Student: The target is the NADH-FMN oxidoreductase RutF, of the flavin reductase (DIM6/NTAB) family, from Micrococcales.

Target sequence: MNSMQPDLDAFKAAFRRHAAGVAVITARDTAGVPVGFTATSLASLAAVPPLATFNMAKSASSWPAIASTERVAIHMLGARNRRLAEIMSGDHAARFIGDHWHEGESGLPILDGVTTWMTGRIIERLSVHNSAVVVVQIEGGEIGPDDEPLIYHERRYVRPGDIA

Starting binder: NSEYEKRMKILYEQFEEYLEIKGLSLESVKSIEDLFKFIDEFEEDSKGFGIDKDSFKELKEIFKKER

The predicted pose of the binder on its target:
């Protein structure tokens, strides 16, 4: 029986076992071009004011836009939205080709058919090495079709099961 | 120069660090096939932070040309 080592292997083992909800962050760059990426780090930070956080690598194609934009949309994916999660983590040039999104009233790209989405204003960006924590104050949103949550666990997209 | 070049430089550095944590280096991984396997592992271990699938493809192309 091996004990957990305080190193990269321990970190990877712990986070592989830690189930995460799957979200997609969208924005526009300074030229108005839509960008977006699949995130497994979305968290609520506070209810009053309504704050959320997400983490991203600075090597991400969406980072230049996120580093400079005022507003983002945050999408909570349901189990039927696995394809959206795959699109938004795939080749960045293909992410907004197709009919899976529209321009919302805020001007932000909104993905169709998600369980809920929110929009908000970025109020903080904390850079740490080649990563960032982004803090968003939520300003609005919409509830979409009901669904089970899409979960990332053990390197796979899954849905919750019953505890029996 | 460009935003793309800056992002790819960061990804390259992140991969070097990934190998170093494993006790390896770009020089010590002789086989291009083994290097590509490590890049695939790095991609899997980096999921959820917005790094693009095409960026990992480009990283492989960089090493293909360097070797």
């Amino acid at each position: 029986m091996n004990s957990m080592q305080p190193d990269l292997d321990a970190f990877k083992a712990a986070f592989r076992r830690h189930a995460a909800g799957v979200a997609v962050i969208t924005a526009r760059d300074t030229a108005g071009v839509p960008v977006g990426f699949t995130a497994t780090s979305l968290a609520s930070l506070a209810a009053v004011p309504p704050l959320a956080t997400f983490n991203m690598a600075k090597s991400a194609s969406s980072w230049p836009a996120i580093a400079s934009t005022e507003r983002v949309a945050i999408h909570m994916l349901g189990a039927r939205n696995r394809r959206l999660a795959e699109i938004m983590s795939g080749d960045h040039a293909a992410r907004f080709i197709g009919d899976h999104w529209h321009e919302g009233e805020s001007g932000l790209p909104i993905l169709d058919g998600v369980t809920t989405w929110m929009t908000g204003r970025i109020i903080e960006r904390l850079s740490v090495h080649n990563s960032a924590v982004v803090v968003v104050q939520i300003e609005g949103g919409e509830i979409g079709p009901d669904d089970e949550p899409l979960i990332y666990h053990e390197r796979r997209y899954v849905r919750p099961g019953d505890i029996a | 120069n460009s935003e793309y070049e800056k992002r790819m430089k960061i990804l390259y550095e992140q991969f070097e660090e990934y190998l170093e944590i494993k006790g390896l280096s770009l020089e010590s991984v002789k086989s291009i096939e083994d290097l590509f396997k490590f890049i695939d592992e790095f991609e899997e271990d980096s999921k959820g932070f917005g790094i693009d699938k095409d960026s990992f493809k480009e990283l492989k192309e960089i090493f293909k040309k360097e070797r």

All structures and binding outcomes here are predictions rather than measurements.

How does the binder fare with K47Y+F49L?

Tutor: It ranks higher and becomes the parent sequence. Binder Lys47 rests only against target Tyr152, whereas tyrosine also reaches target Thr40 and Tyr157, hydrogen bonding to the latter. Binder Leu49 gives up target Met56 but keeps the backbone bond to Ala57. A ring plausibly suits this aromatic patch, though neither swap is tested alone.

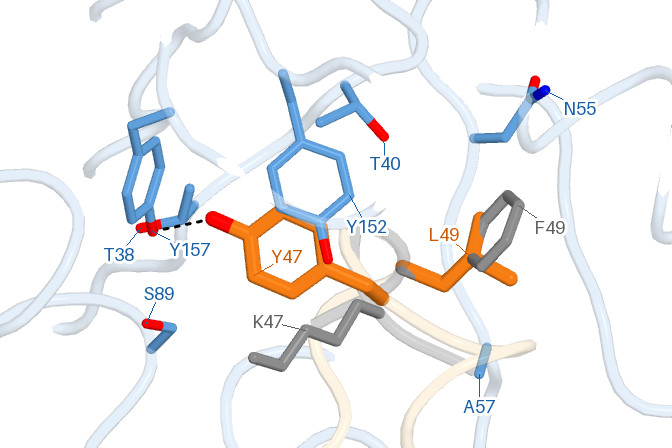
F49L+K47Y, with old side chains gray, new ones orange and target residues, including Thr40, Asn55, Tyr152 and Tyr157, blue. The close-ups each come from a single predicted structure, whose polar contacts are dashed; the text goes by what most predictions agree on, which may be fewer bonds.

Student: What about Q14R+E17S+D52E+K53R?

Tutor: That design ranks far lower. Binder Arg14 loses the hydrogen bond to target Ser59, though it finds Ser131. Binder Glu52 keeps the negative charge but loses the salt bridge to target Arg95, so side-chain length may matter.

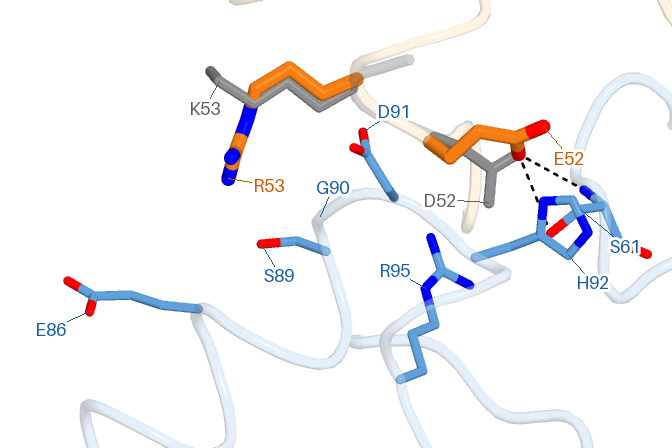
D52E+K53R beside target Ser61, Gly90 and Arg95.

Student: And I21A?

Tutor: It is expected to help, and joins the parent sequence. Alanine still touches target Leu8, as isoleucine does, while binder Lys22 loses its contact there. The contacts don't explain the gain.

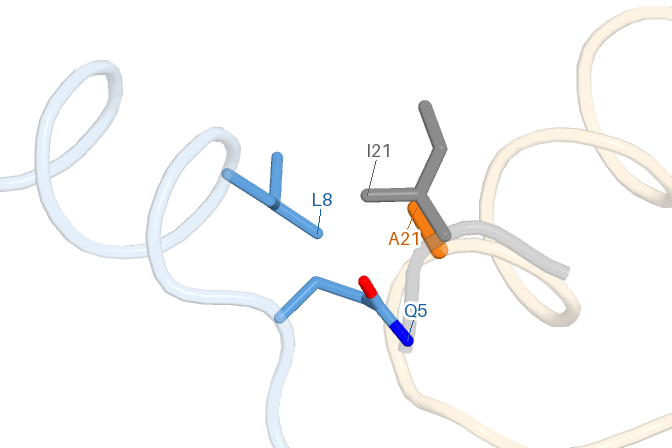
I21A near target Gln5 and Leu8.

Student: What does E3K+I10V do?

Tutor: The ranking hardly moves, so neither swap is kept. Binder Lys3 only grazes target Pro64, which glutamate lies against. The smaller valine preserves isoleucine's contacts with target Lys58, Ser59 and Asn130.

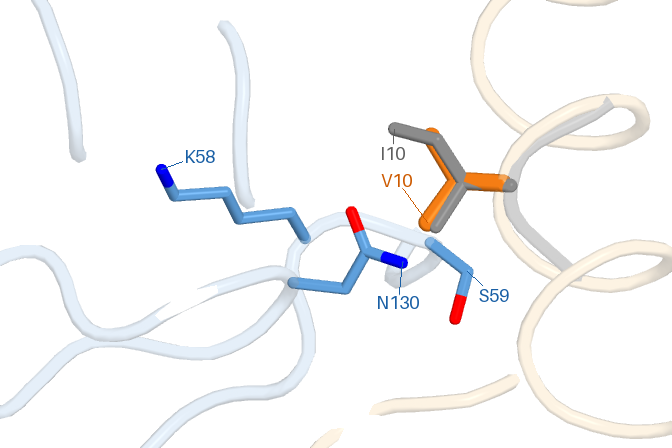
I10V with target Lys58, Ser59 and Asn130.

Student: How about L11Y+E20L+Y47F+D54S?

Tutor: It ranks much lower. Without a hydroxyl, binder Phe47 cannot hydrogen bond to target Tyr157. Binder Ser54 loses aspartate's bonds to target Asp91 and His92, and binder Tyr11 scarcely meets target Ser59. Any of these losses could contribute.

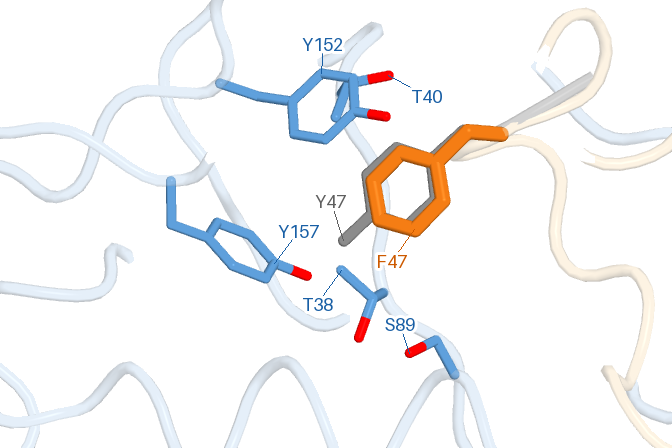
Y47F among target Thr40, Tyr152 and Tyr157.

Student: And A21N+G50V+K53L+K57N?

Tutor: These are expected to hurt badly. The binder shifts, its Asn21 leaves target Leu8, and its Asn57 loses the salt bridge to target Asp91. Valine may also strain the binder loop where Gly50 allows a tight turn, but that is an inference.

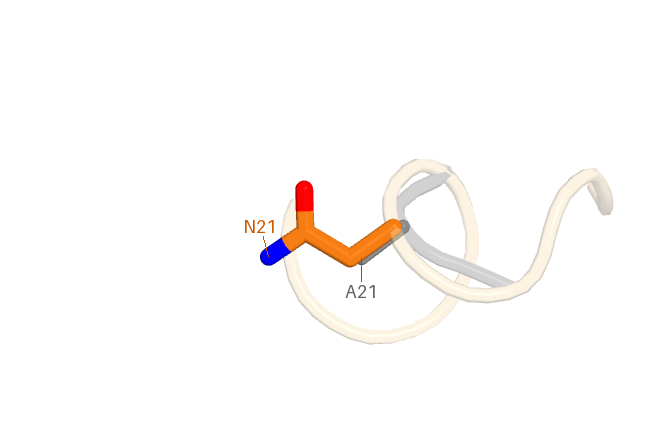
A21N, with the old binder laid onto the new pose and no target residue close enough to draw.

Student: Where does Q14L+E44I+D52E+K57M land?

Tutor: Far lower than the parent sequence. Binder positions 44, 52 and 57 lose their salt bridges to target Arg155, Arg95 and Asp91, respectively. Leucine also cannot make binder Gln14's hydrogen bonds to target Ser59 and Asn130. Greasy side chains seem poor partners for these polar sites.

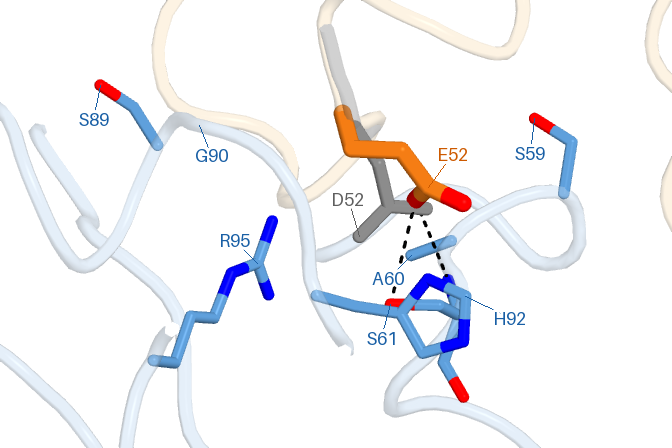
D52E near target Ser61, His92 and Arg95.

Student: What happens with F36N?

Tutor: It ranks about level, and the parent sequence stays. Neither residue makes lasting contact with the target from this spot in the binder's second helix.

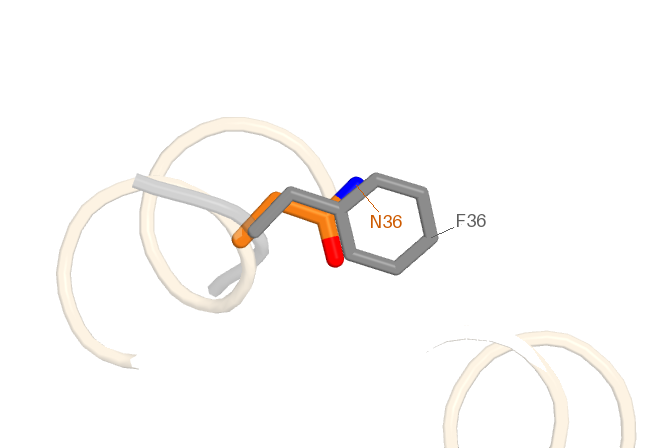
F36N, with no target residue near enough to show.

Student: And E17L+E44A+Y47T+L49H?

Tutor: This design ranks lower. Binder Leu17 loses glutamate's hydrogen bond to target His129, and binder Ala44 cannot form the salt bridge to target Arg155. Binder Thr47 bonds to target Tyr152 but no longer reaches Thr40 or Tyr157. Binder His49 keeps its backbone bond while losing target Asn55. The cost may be shared.

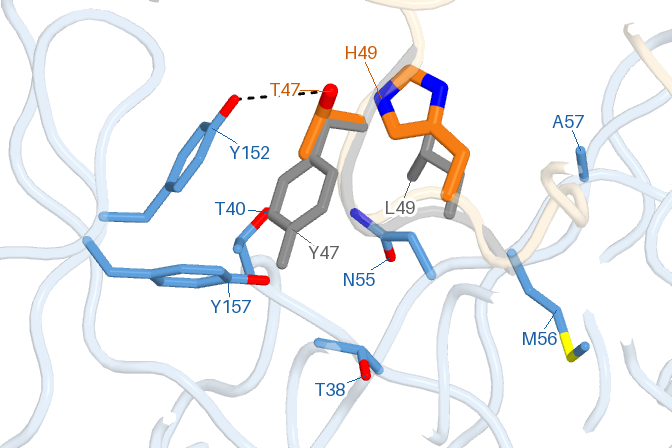
Y47T+L49H beside target Thr40, Asn55, Tyr152 and Tyr157.

Student: What about L11N+E17Y?

Tutor: The pair is expected to hurt considerably. Binder Tyr17 loses target His129, while binder Asn11 only brushes target Ser59. Neighbouring binder Gln14 also loses its hydrogen bonds, suggesting that the first helix sits less snugly.

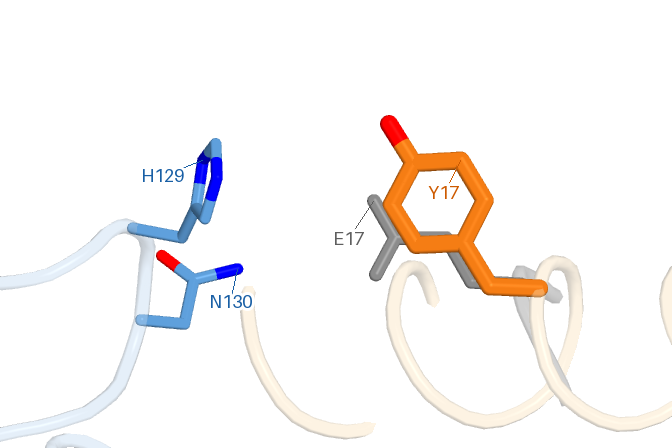
E17Y near target His129 and Asn130.

Student: How does R7H+E17K+E44K+D52F fare?

Tutor: It ranks far lower, and the binder cannot be placed reliably, so its new contacts are unknown. The swaps remove binder Arg7, which bonds to target Ser59's backbone, and the acids facing target His129, Arg155 and Arg95. Lysine facing Arg155 would plausibly be repelled.

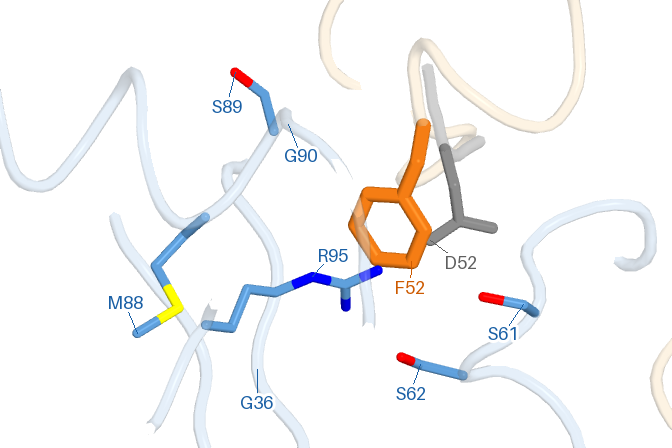
D52F with target Ser61, Gly90 and Arg95.

Student: And N1S+D34E+F42L+K57R?

Tutor: It ranks higher, and all four swaps enter the parent sequence. Binder Arg57 keeps lysine's salt bridge to target Asp91, while the other three positions have no stable target contact before or after. Some contacts of the binder's first helix actually fade, so the source of the gain is unclear.

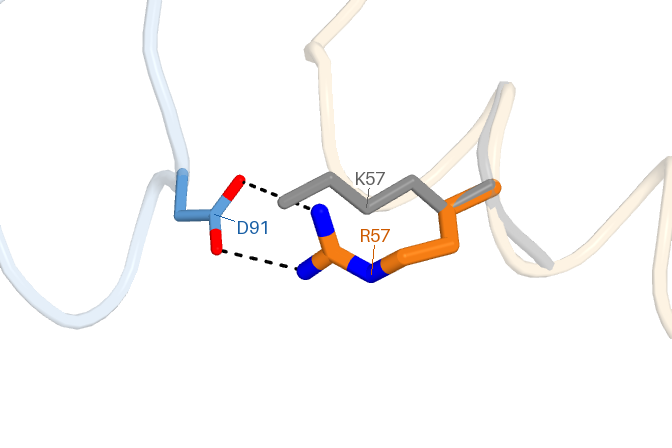
K57R beside target Asp91.

Student: What does I10V+D54N do?

Tutor: It is expected to hurt. Binder Val10 again keeps isoleucine's contacts. Binder Asn54 removes a like-charge pairing with target Asp91 but loses the hydrogen bonds to target His92, and binder Asp52 loosens from target Ser61. Since valine appears tolerated earlier, D54N is the likelier cause.

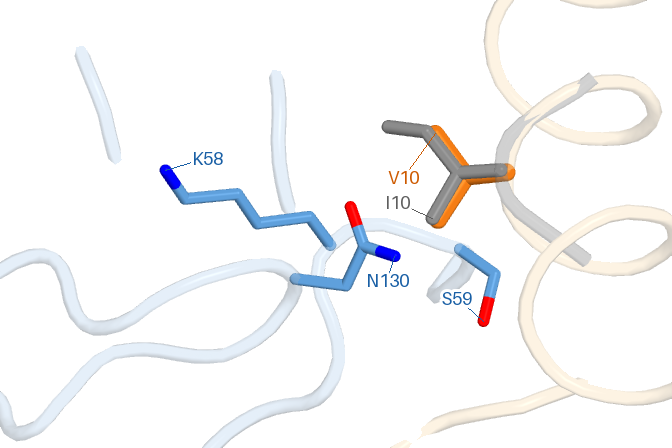
I10V against target Lys58, Ser59 and Asn130.

Student: How about I10H+E20F+K22V+R57H?

Tutor: That ranks much lower. Binder His10 gains a hydrogen bond to target Asn130, and binder Val22 removes a positive charge near target Lys12. However, binder His57, probably mostly neutral, loses the salt bridge to target Asp91, and bonds to target His129 and Thr40 disappear elsewhere.

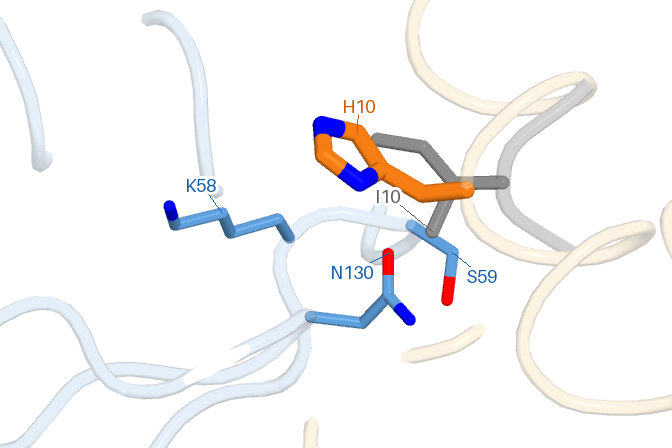
I10H beside target Lys58, Ser59 and Asn130.

Student: And Y47F+D52E?

Tutor: Together they are expected to hurt greatly. Binder Phe47 stays in the aromatic patch without the hydrogen bond to target Tyr157, and binder Glu52 again misses target Arg95. Even conservative swaps can break precise polar contacts, although their effects aren't separated here.

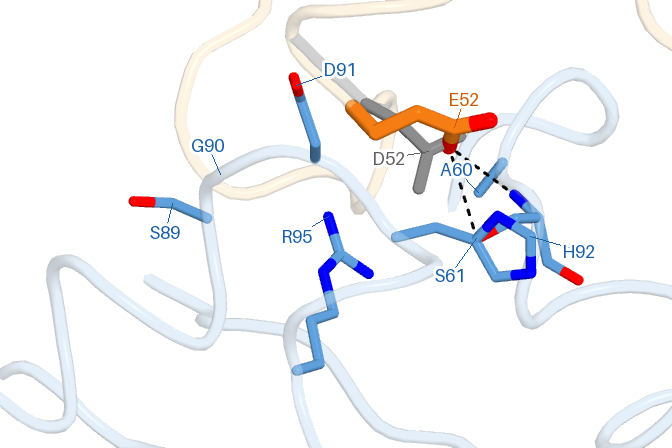
D52E with target Ser61, His92 and Arg95.

Student: What about L11Q?

Tutor: It ranks far lower. Glutamine gains a hydrogen bond to target Ser59, which leucine only skims, but binder Gln14 loses its own bond there. Tyrosine and asparagine at binder position 11 also occur in much lower-ranked designs, so leucine may help position the helix.

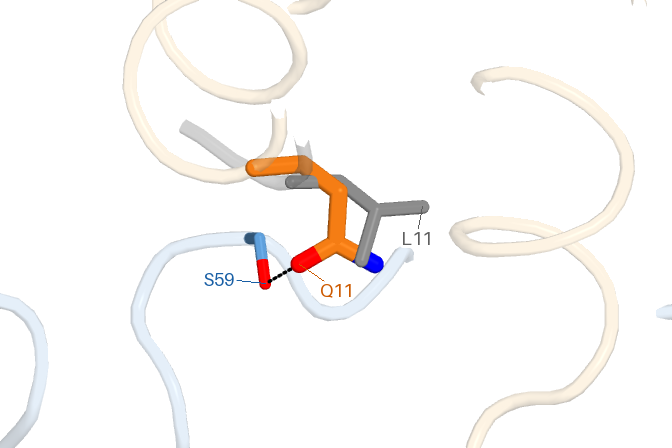
L11Q next to target Ser59.

Student: Which design is best overall?

Tutor: The one carrying N1S+I21A+D34E+F42L+K47Y+F49L+K57R. It ranks far higher than the start, with a confidently predicted interface.

Its sequence: SSEYEKRMKILYEQFEEYLEAKGLSLESVKSIEELFKFIDELEEDSYGLGIDKDSFRELKEIFKKER

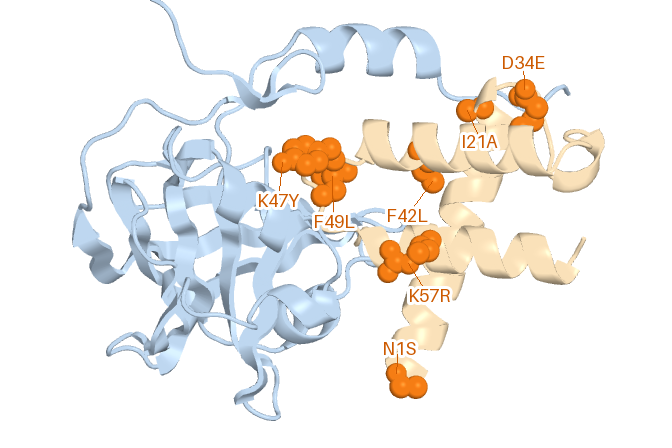
The whole final complex, with the target pale blue, the binder pale orange and side chains that differ from the start as orange spheres.

Student: So what does this target want from a binder?

Tutor: The predictions favor a closely fitted binder loop. Its Tyr47 offers a ring to target Thr40, Tyr152 and Tyr157, plus a hydroxyl for Tyr157. Binder Gly48 and Leu49 make backbone bonds to target Thr40 and Ala57, and a short acid, binder Asp52, links target Ser61 and Arg95.

Around the loop, they favor binder acids at 41, 44 and 45 facing target Lys12 and Arg155, binder Asp54 bonding to target His92, and a positive side chain at binder position 57 for target Asp91. The binder's first helix does best with Leu11, a small Ala21, and polar Gln14 and Glu17 reaching target Ser59 and His129.

They disfavor replacing binder Leu11, and designs that lengthen its Asp52, remove its Tyr47 hydroxyl or break its salt bridges. Most of these preferences come from combined swaps, so only those at binder positions 11 and 21 have support from a single change.